Substitutions in an antibody Fv directed at a DUF2384 domain-containing protein

The target was a DUF2384 domain-containing protein from Alphaproteobacteria.

Target sequence: MSAAKSVAAAVSGSIDTAQTRDALEIFSEIAEHWGLSTDQQINLLGSPARSTFFKWKKEGGTLPADTQERLSHIYSIYKALEILLPDTSVADGWMKRSNRAFAGESALERALTGLSGVYEVRRYLDAQRG

Starting Fv, with the heavy (H:) and light (L:) chains each numbered sequentially: VH: EVQLVESGGGLVQPGGSLRLSCAASGFIDIFDSFHWVRQAPGKGLEWVARIFVGFPHPRYADSVKGRFTISADTSKNTAYLQMNSLRAEDTAVYYCSRISYINGQRTEVWGQGTLVTVSS VL: DIQMTQSPSSLSASVGDRVTITCRASQDISKDLAWYQQKPGKAPKLLIYSASTLQSGVPSRFSGSRSGTDFTLTISSLQPEDFATYYCQQYYYFPFTFGQGTKVEIK

Folding the sequences together gives this model.
């Protein structure tokens, strides 16, 4: 994969606030499925100020690169769970379930430790898909 | 290339119901959105509804809230608009569009439209 | 609802003319504005999004600009295929309202 050809960095120059708002709306639906508290949602997005978090949800805005990466992982986690666990209630509950792959912690507890924890959960699920 | 084909339009009496379909060819990401936009004869465009594929929280124009329901079936690559309690002012060509962002670039695909006529 | 006031409602122009269409939002919509072209019997076609970003495949004679809540679509040199009706649409907040349209006719 060519980082220069992926246009991941260049894409920020063409992203509008509506694309950001759509991403936050989708994140909010995922958070509802997973039963996340507001504090957990804020943590997963990189711990923005509470006022900034609500402004993003209402009006959109420019997201930090760290937050954009976190959202990408969170979407991939949700999508992988949908594929791996066809029963919606099982898929939605998986993030909070105690898990031996995470030393008895939940995947959510691991994701709340930081970006590397979010990525670890994504990698685990990607490996299960083959 | 994704293509959209609307169907289900026709003539219906006031108070009646119709279900419109918007069949998509090609790949559809669960983060794509489907929109319905209508145009009354000789009039401008009016946004009606939007849904994200795979997420069940749609949005509606006030003029249709409580009467219309947008939905999507990912297994059939199809979006729907269920229209109930139809009124004469709902007479329009109904367009389906899909909006996606690929590498931050907006992509829109529109169907050909399907005519709904609400008349006694 | 956010009102989009488009002007003029119609205009007559000749091939080669510079054409300017404006759209004013009733409140701040950031840059969340699209311009569409529609020909009779056809679906709308996206020309410009984010106020000024030209959609892929759209001729460079089309451009968009923003000054506060005032948005402008410009066609620098009108071509025969540009005779159509043009709409602005805000997508800042629901409902995603359109302007009433501007019909560009042959003079």
């Amino acid at each position: 994969m060519s980082a220069a050809k992926s246009v991941a960095a260049a894409v920020s120059g063409s992203i509008d606030t509506a694309q950001t708002r759509d991403a936050l709306e989708i994140f909010s639906e995922i958070a509802e499925h997973w039963g996340l508290s507001t504090d957990q949602q804020i943590n997963l997005l990189g711990s923005p100020a509470r006022s900034t978090f609500f402004k993003w949800k209402k009006e959109g805005g420019t997201l930090p690169a760290d937050t954009q990466e976190r959202l990408s992982h969170i979407y991939s986690i949700y999508k992988a769970l949908e594929i791996l666990l066809p029963d919606t209630s099982v898929a939605d509950g998986w993030m909070k379930r105690s898990n031996r792959a995470f030393a008895g912690e939940s995947a959510l507890e691991r994701a709340l430790t930081g970006l590397s924890g979010v990525y670890e959960v994504r990698r685990y699920l990607d490996a299960q898909r083959g | 290339e994704v293509q959209l084909v609307e169907s289900g339009g026709g003539l219906v009496q006031p108070g009646g119901s119709l279900r419109l379909s918007c069949a998509a060819s090609g790949f559809i990401d669960i983060f794509d959105s489907f929109h319905w936009v209508r145009q009354a004869p000789g009039k401008g465009l009016e946004w009606v509804a939007r849904i994200f594929v795979g997420f069940p929280h749609p949005r509606y124009a006030d003029s249709v809230k409580g009467r219309f329901t947008i939905s999507a079936d990912t297994s059939k690559n199809t979006a729907y608009l269920q229209m109930n309690s139809l009124r004469a002012e709902d007479t329009a060509v109904y367009y389906c569009s899909r909006i996606s962002y690929i590498n931050g670039q907006r992509t829109e695909v529109w169907g050909q439209g399907t005519l709904v006529t609400v008349s006694s | 609802d956010i009102q989009m006031t488009q002007s003029p409602s119609s205009l007559s122009a000749s091939v080669g003319d510079r054409v300017t269409i404006t759209c004013r939002a009733s409140q701040d919509i950031s840059k969340d504005l699209a311009w569409y072209q529609q020909k009779p019997g056809k679906a709308p076609k996206l020309l410009i999004y984010s106020a000024s970003t030209l959609q892929s495949g759209v001729p460079s004679r089309f451009s968009g600009s923003r000054s506060g809540t005032d948005f402008t679509l410009t066609i620098s040199s009108l071509q025969p295929e540009d005779f159509a009706t043009y709409y602005c649409q805000q997508y800042y907040y629901f409902p995603f309202t359109f302007g009433q349209g501007t019909k560009v006719e042959i003079k």

All structures and effects on binding described here were computed, and none was measured.

When H:F55D was introduced in CDR-H2, the predicted complex was weaker than that of the starting Fv, which served as the baseline. The phenylalanine had rested against I26, E29, I30 and Y78 of the target, whose residues carry no prefix here. The aspartate variant could not be placed reliably, but a short, charged side chain probably suited neither this largely nonpolar patch nor the carboxylate of E29.

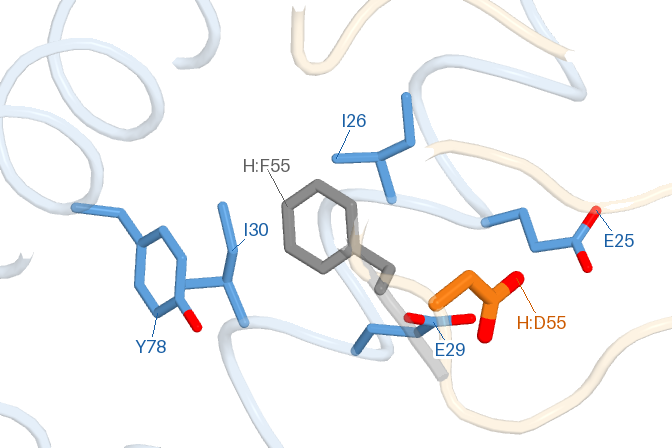
H:F55D laid onto the baseline pose near I26, E29, I30 and Y78, with the old side chain gray, the new one orange and target residues blue. Only one of the repeated predictions is pictured each time, with dashes for its possible hydrogen bonds; the discussion ignores those that don't recur across predictions.

Relative to the baseline, H:D29L in CDR-H1 made the Fv a poorer predicted binder. The aspartate had formed a salt bridge with target K79, which leucine could not replace. That loss may have contributed, although the design gave no dependable pose to confirm it.

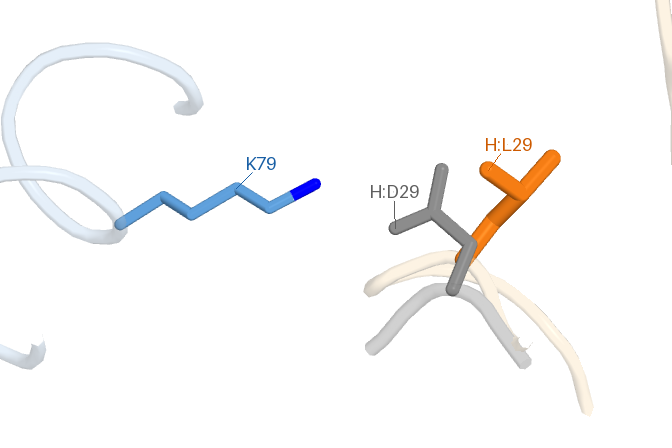
H:D29L laid onto the baseline pose, with target K79.

As a result of L:Y92D in CDR-L3, computed affinity decreased. The tyrosine had hydrogen-bonded to target R21 through its backbone, as aspartate could in principle also do. That contact therefore did not explain the decline, and the variant's own binding geometry was uncertain.

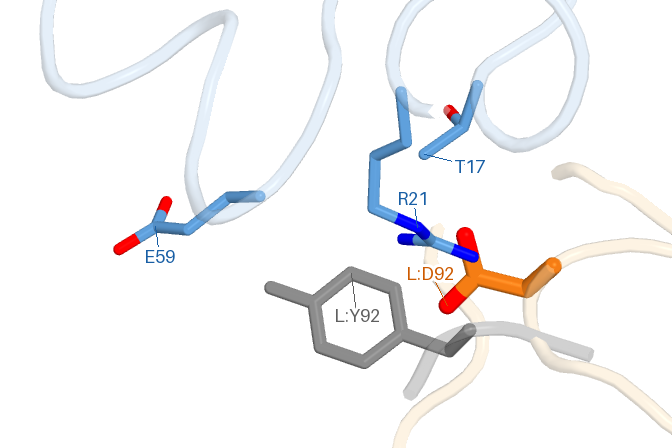
L:Y92D with target T17, R21 and E59.

With H:F55W, the modelled complex was weaker, and no clear arrangement emerged. Tryptophan preserved aromatic character, but its larger ring system may have fitted poorly where phenylalanine had lain among I26, E29, I30 and Y78.

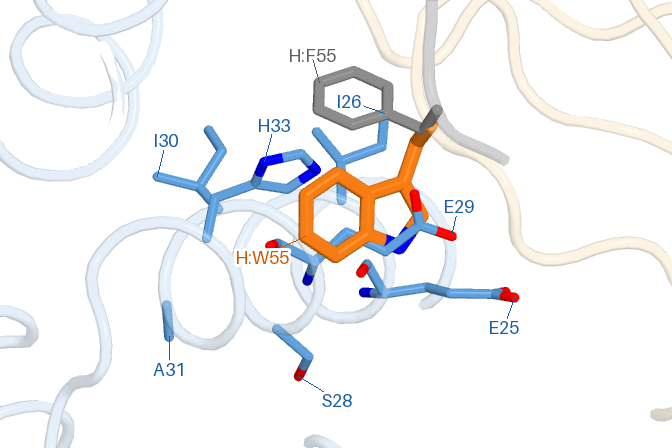
H:F55W laid onto the baseline pose, with target residues including I26, E29, I30 and H33.

Compared with the baseline, H:F55Y gave a poorer predicted binder, also without a trustworthy pose. Tyrosine added only a hydroxyl, which may have crowded the same patch or been costly to remove from water. Taken with aspartate and tryptophan, it suggested a site that selected for both the size and the nonpolar character of phenylalanine.

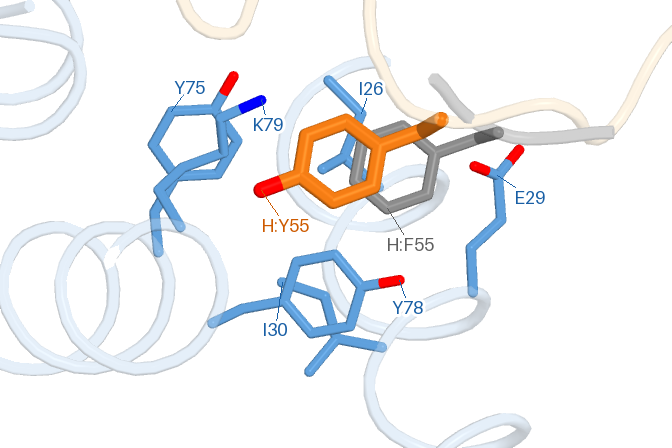
H:F55Y with target I26, E29, I30, Y75, Y78 and K79.

Predicted affinity fell as a result of L:Y91E in CDR-L3. The tyrosine had lain against target D16 and A18, hydrogen-bonded to D16 and reached R21 through its backbone. The glutamate's contacts could not be established, but the substitution plausibly removed useful ring packing and brought a negative charge close to D16.

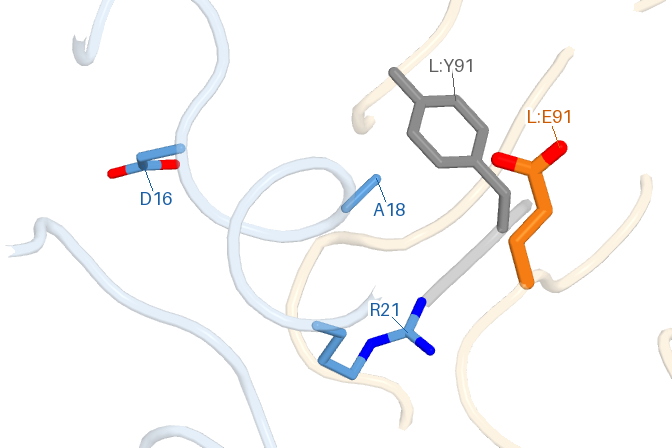
L:Y91E with target D16, A18 and R21.

When H:F52G was introduced in CDR-H2, the computed complex was weaker, so the starting Fv remained the baseline. The phenyl ring had covered D22, E25 and I26 along a target helix. No reliable pose was found with glycine, which presumably left that surface uncovered and may also have loosened the loop.

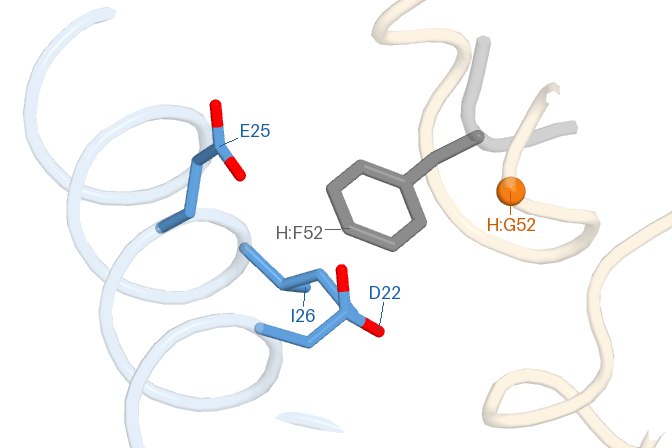
H:F52G with target D22, E25 and I26.

Relative to the baseline, H:H57P in CDR-H2 made the Fv a far better predicted binder, and this design became the new baseline. Histidine had both touched target E29 and hydrogen-bonded to it, whereas proline kept only the packing. Elsewhere, H:I30 gained contact with target Y75, H:F31 met A23, and H:Y101 formed a hydrogen bond to D16. Because proline restricts the backbone, it may have held the loop in a shape that seated the whole Fv better, outweighing the lost bond.

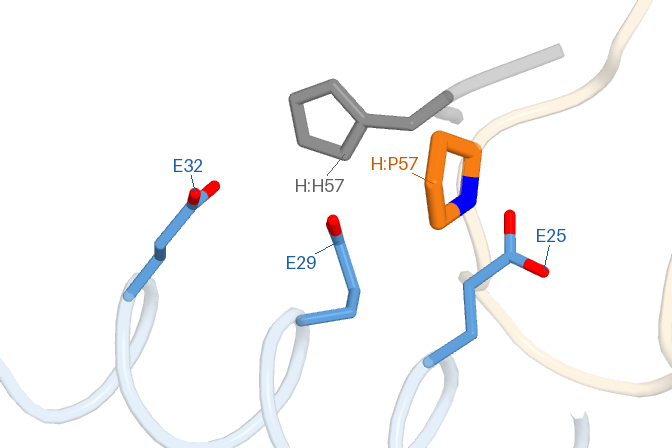
H:H57P with target E25, E29 and E32.

As a result of the neighboring substitution H:P56D, computed affinity dropped sharply. This proline had made no persistent contact with the target, and the variant could not be positioned with confidence, so the contacts offered no explanation. The proline may have shaped the turn presenting H:F55, or the added charge may have been unfavorable near target E29.

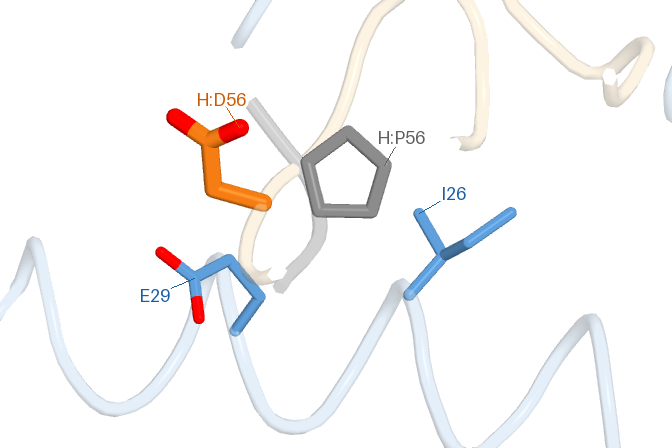
H:P56D laid onto the baseline pose, with target I26 and E29.

When H:Y101F was made in CDR-H3, the predicted complex was much weaker. The tyrosine had pressed against target D16 and Q19 and formed a hydrogen bond to D16. Although the variant's pose was unresolved, phenylalanine lacked only the hydroxyl, which pointed to that hydrogen bond as an important part of the interface.

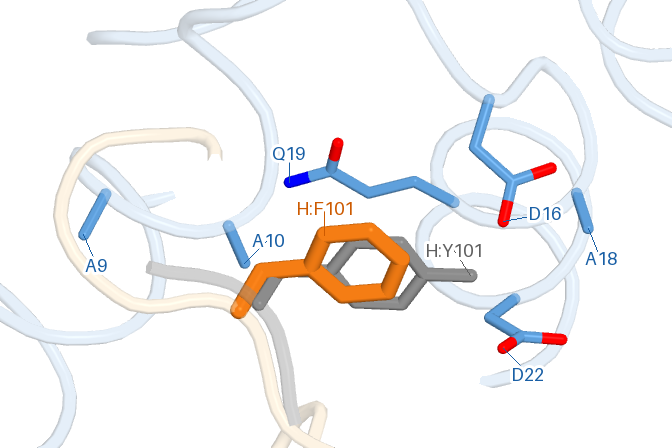
H:Y101F laid onto the baseline pose, with target residues including D16, A18 and Q19.

Against the baseline, L:S50D in CDR-L2 produced a far poorer predicted binder. The serine had only grazed target I15 and D16, so there was little direct contact to lose. The design yielded no convincing pose, and repulsion between the new carboxylate and D16 was a likely cause.

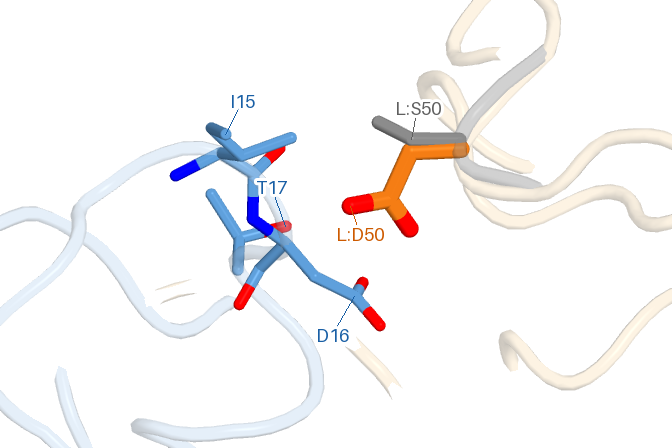
L:S50D laid onto the baseline pose, with target I15, D16 and T17.

As a result of H:D29L, now made in the baseline carrying H:H57P, modelled affinity decreased greatly. Here the aspartate had hydrogen-bonded to target S6. Leucine found no lasting partner, and the Fv adopted a different pose. The declines in both backgrounds suggested that a polar contact at this position helped to orient the binder.

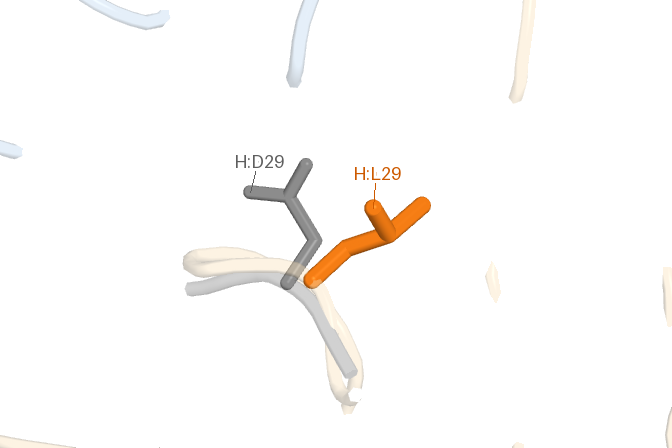
H:D29L, with the baseline binder laid onto the new pose and no target residue near enough to draw.

When L:Y93R was introduced in CDR-L3, the predicted complex was tighter, and the substitution joined H:H57P in the baseline. The tyrosine had not engaged the target consistently, whereas arginine formed a hydrogen bond to the backbone of K58. It also came close to the positive charge of target R21, a cost apparently outweighed by the benefit of a long side chain able to donate hydrogen bonds.

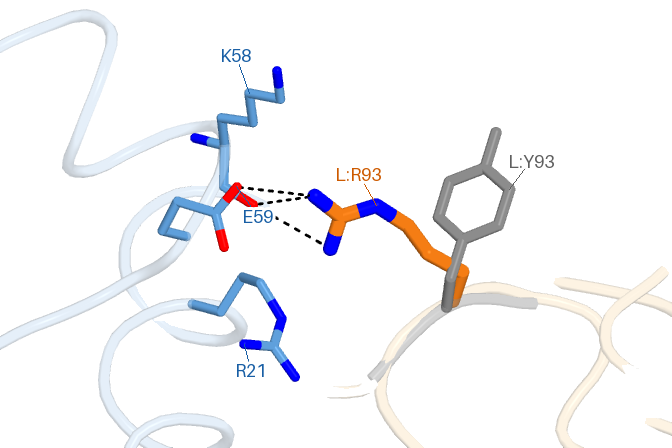
L:Y93R with target R21, K58 and E59.

Relative to that baseline, H:P58T in CDR-H2 made the Fv a better predicted binder and was retained. Neither proline nor threonine held a steady contact with the target. However, H:D29 regained its hydrogen bond to S6, H:I30 settled against K79, and H:P57 reached I26. The benefit was probably indirect, with a less constrained backbone allowing nearby residues to adjust.

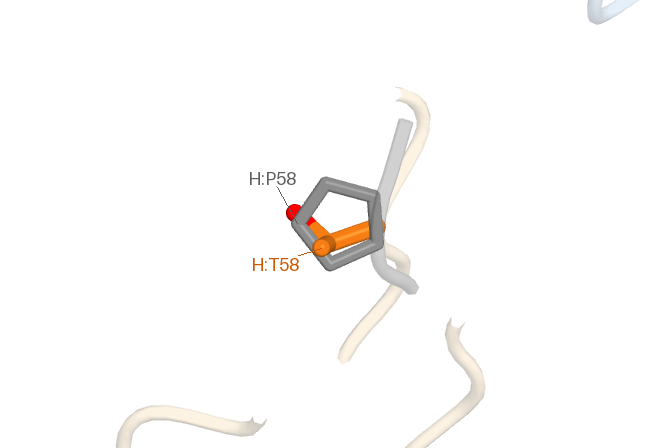
H:P58T, with no target residue near enough to draw.

The best design overall carried H:H57P/H:P58T/L:Y93R. It was predicted to bind far better than the starting Fv, and its interface was modelled with confidence.

Final Fv: VH: EVQLVESGGGLVQPGGSLRLSCAASGFIDIFDSFHWVRQAPGKGLEWVARIFVGFPPTRYADSVKGRFTISADTSKNTAYLQMNSLRAEDTAVYYCSRISYINGQRTEVWGQGTLVTVSS VL: DIQMTQSPSSLSASVGDRVTITCRASQDISKDLAWYQQKPGKAPKLLIYSASTLQSGVPSRFSGSRSGTDFTLTISSLQPEDFATYYCQQYYRFPFTFGQGTKVEIK

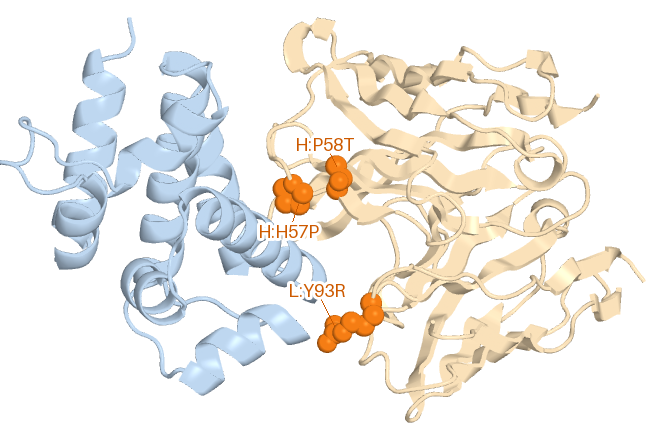
The final complex, with the target pale blue, the binder pale orange and the side chains of H:H57P/H:P58T/L:Y93R as orange spheres.

For this target, the predictions favored phenyl rings on the helical surface around I26. In the final model H:F52 covered D22 and I26, while H:F55 lay among I26, I30, Y75, Y78 and K79. The surrounding loop did best with H:P56 and H:P57, both against target E29, followed by H:T58. Around target D16, the preferred side chains were the tyrosines H:Y101 and L:Y91, each combining ring packing with a hydrogen bond.

Polar groups completed the predicted interface. H:D29 bonded to target S6, and L:R93 reached the backbone of K58 and formed a salt bridge with E59. Further salt bridges joined H:R50 and H:R59 to E25, H:R106 to D16 and L:D32 to R21, although these were never tested by substitution. The predictions argued against new acidic residues, especially near target D16 and E29, against a larger or more polar ring in place of H:F55, and against removing the ring of H:F52, the hydroxyl of H:Y101 or the carboxylate of H:D29.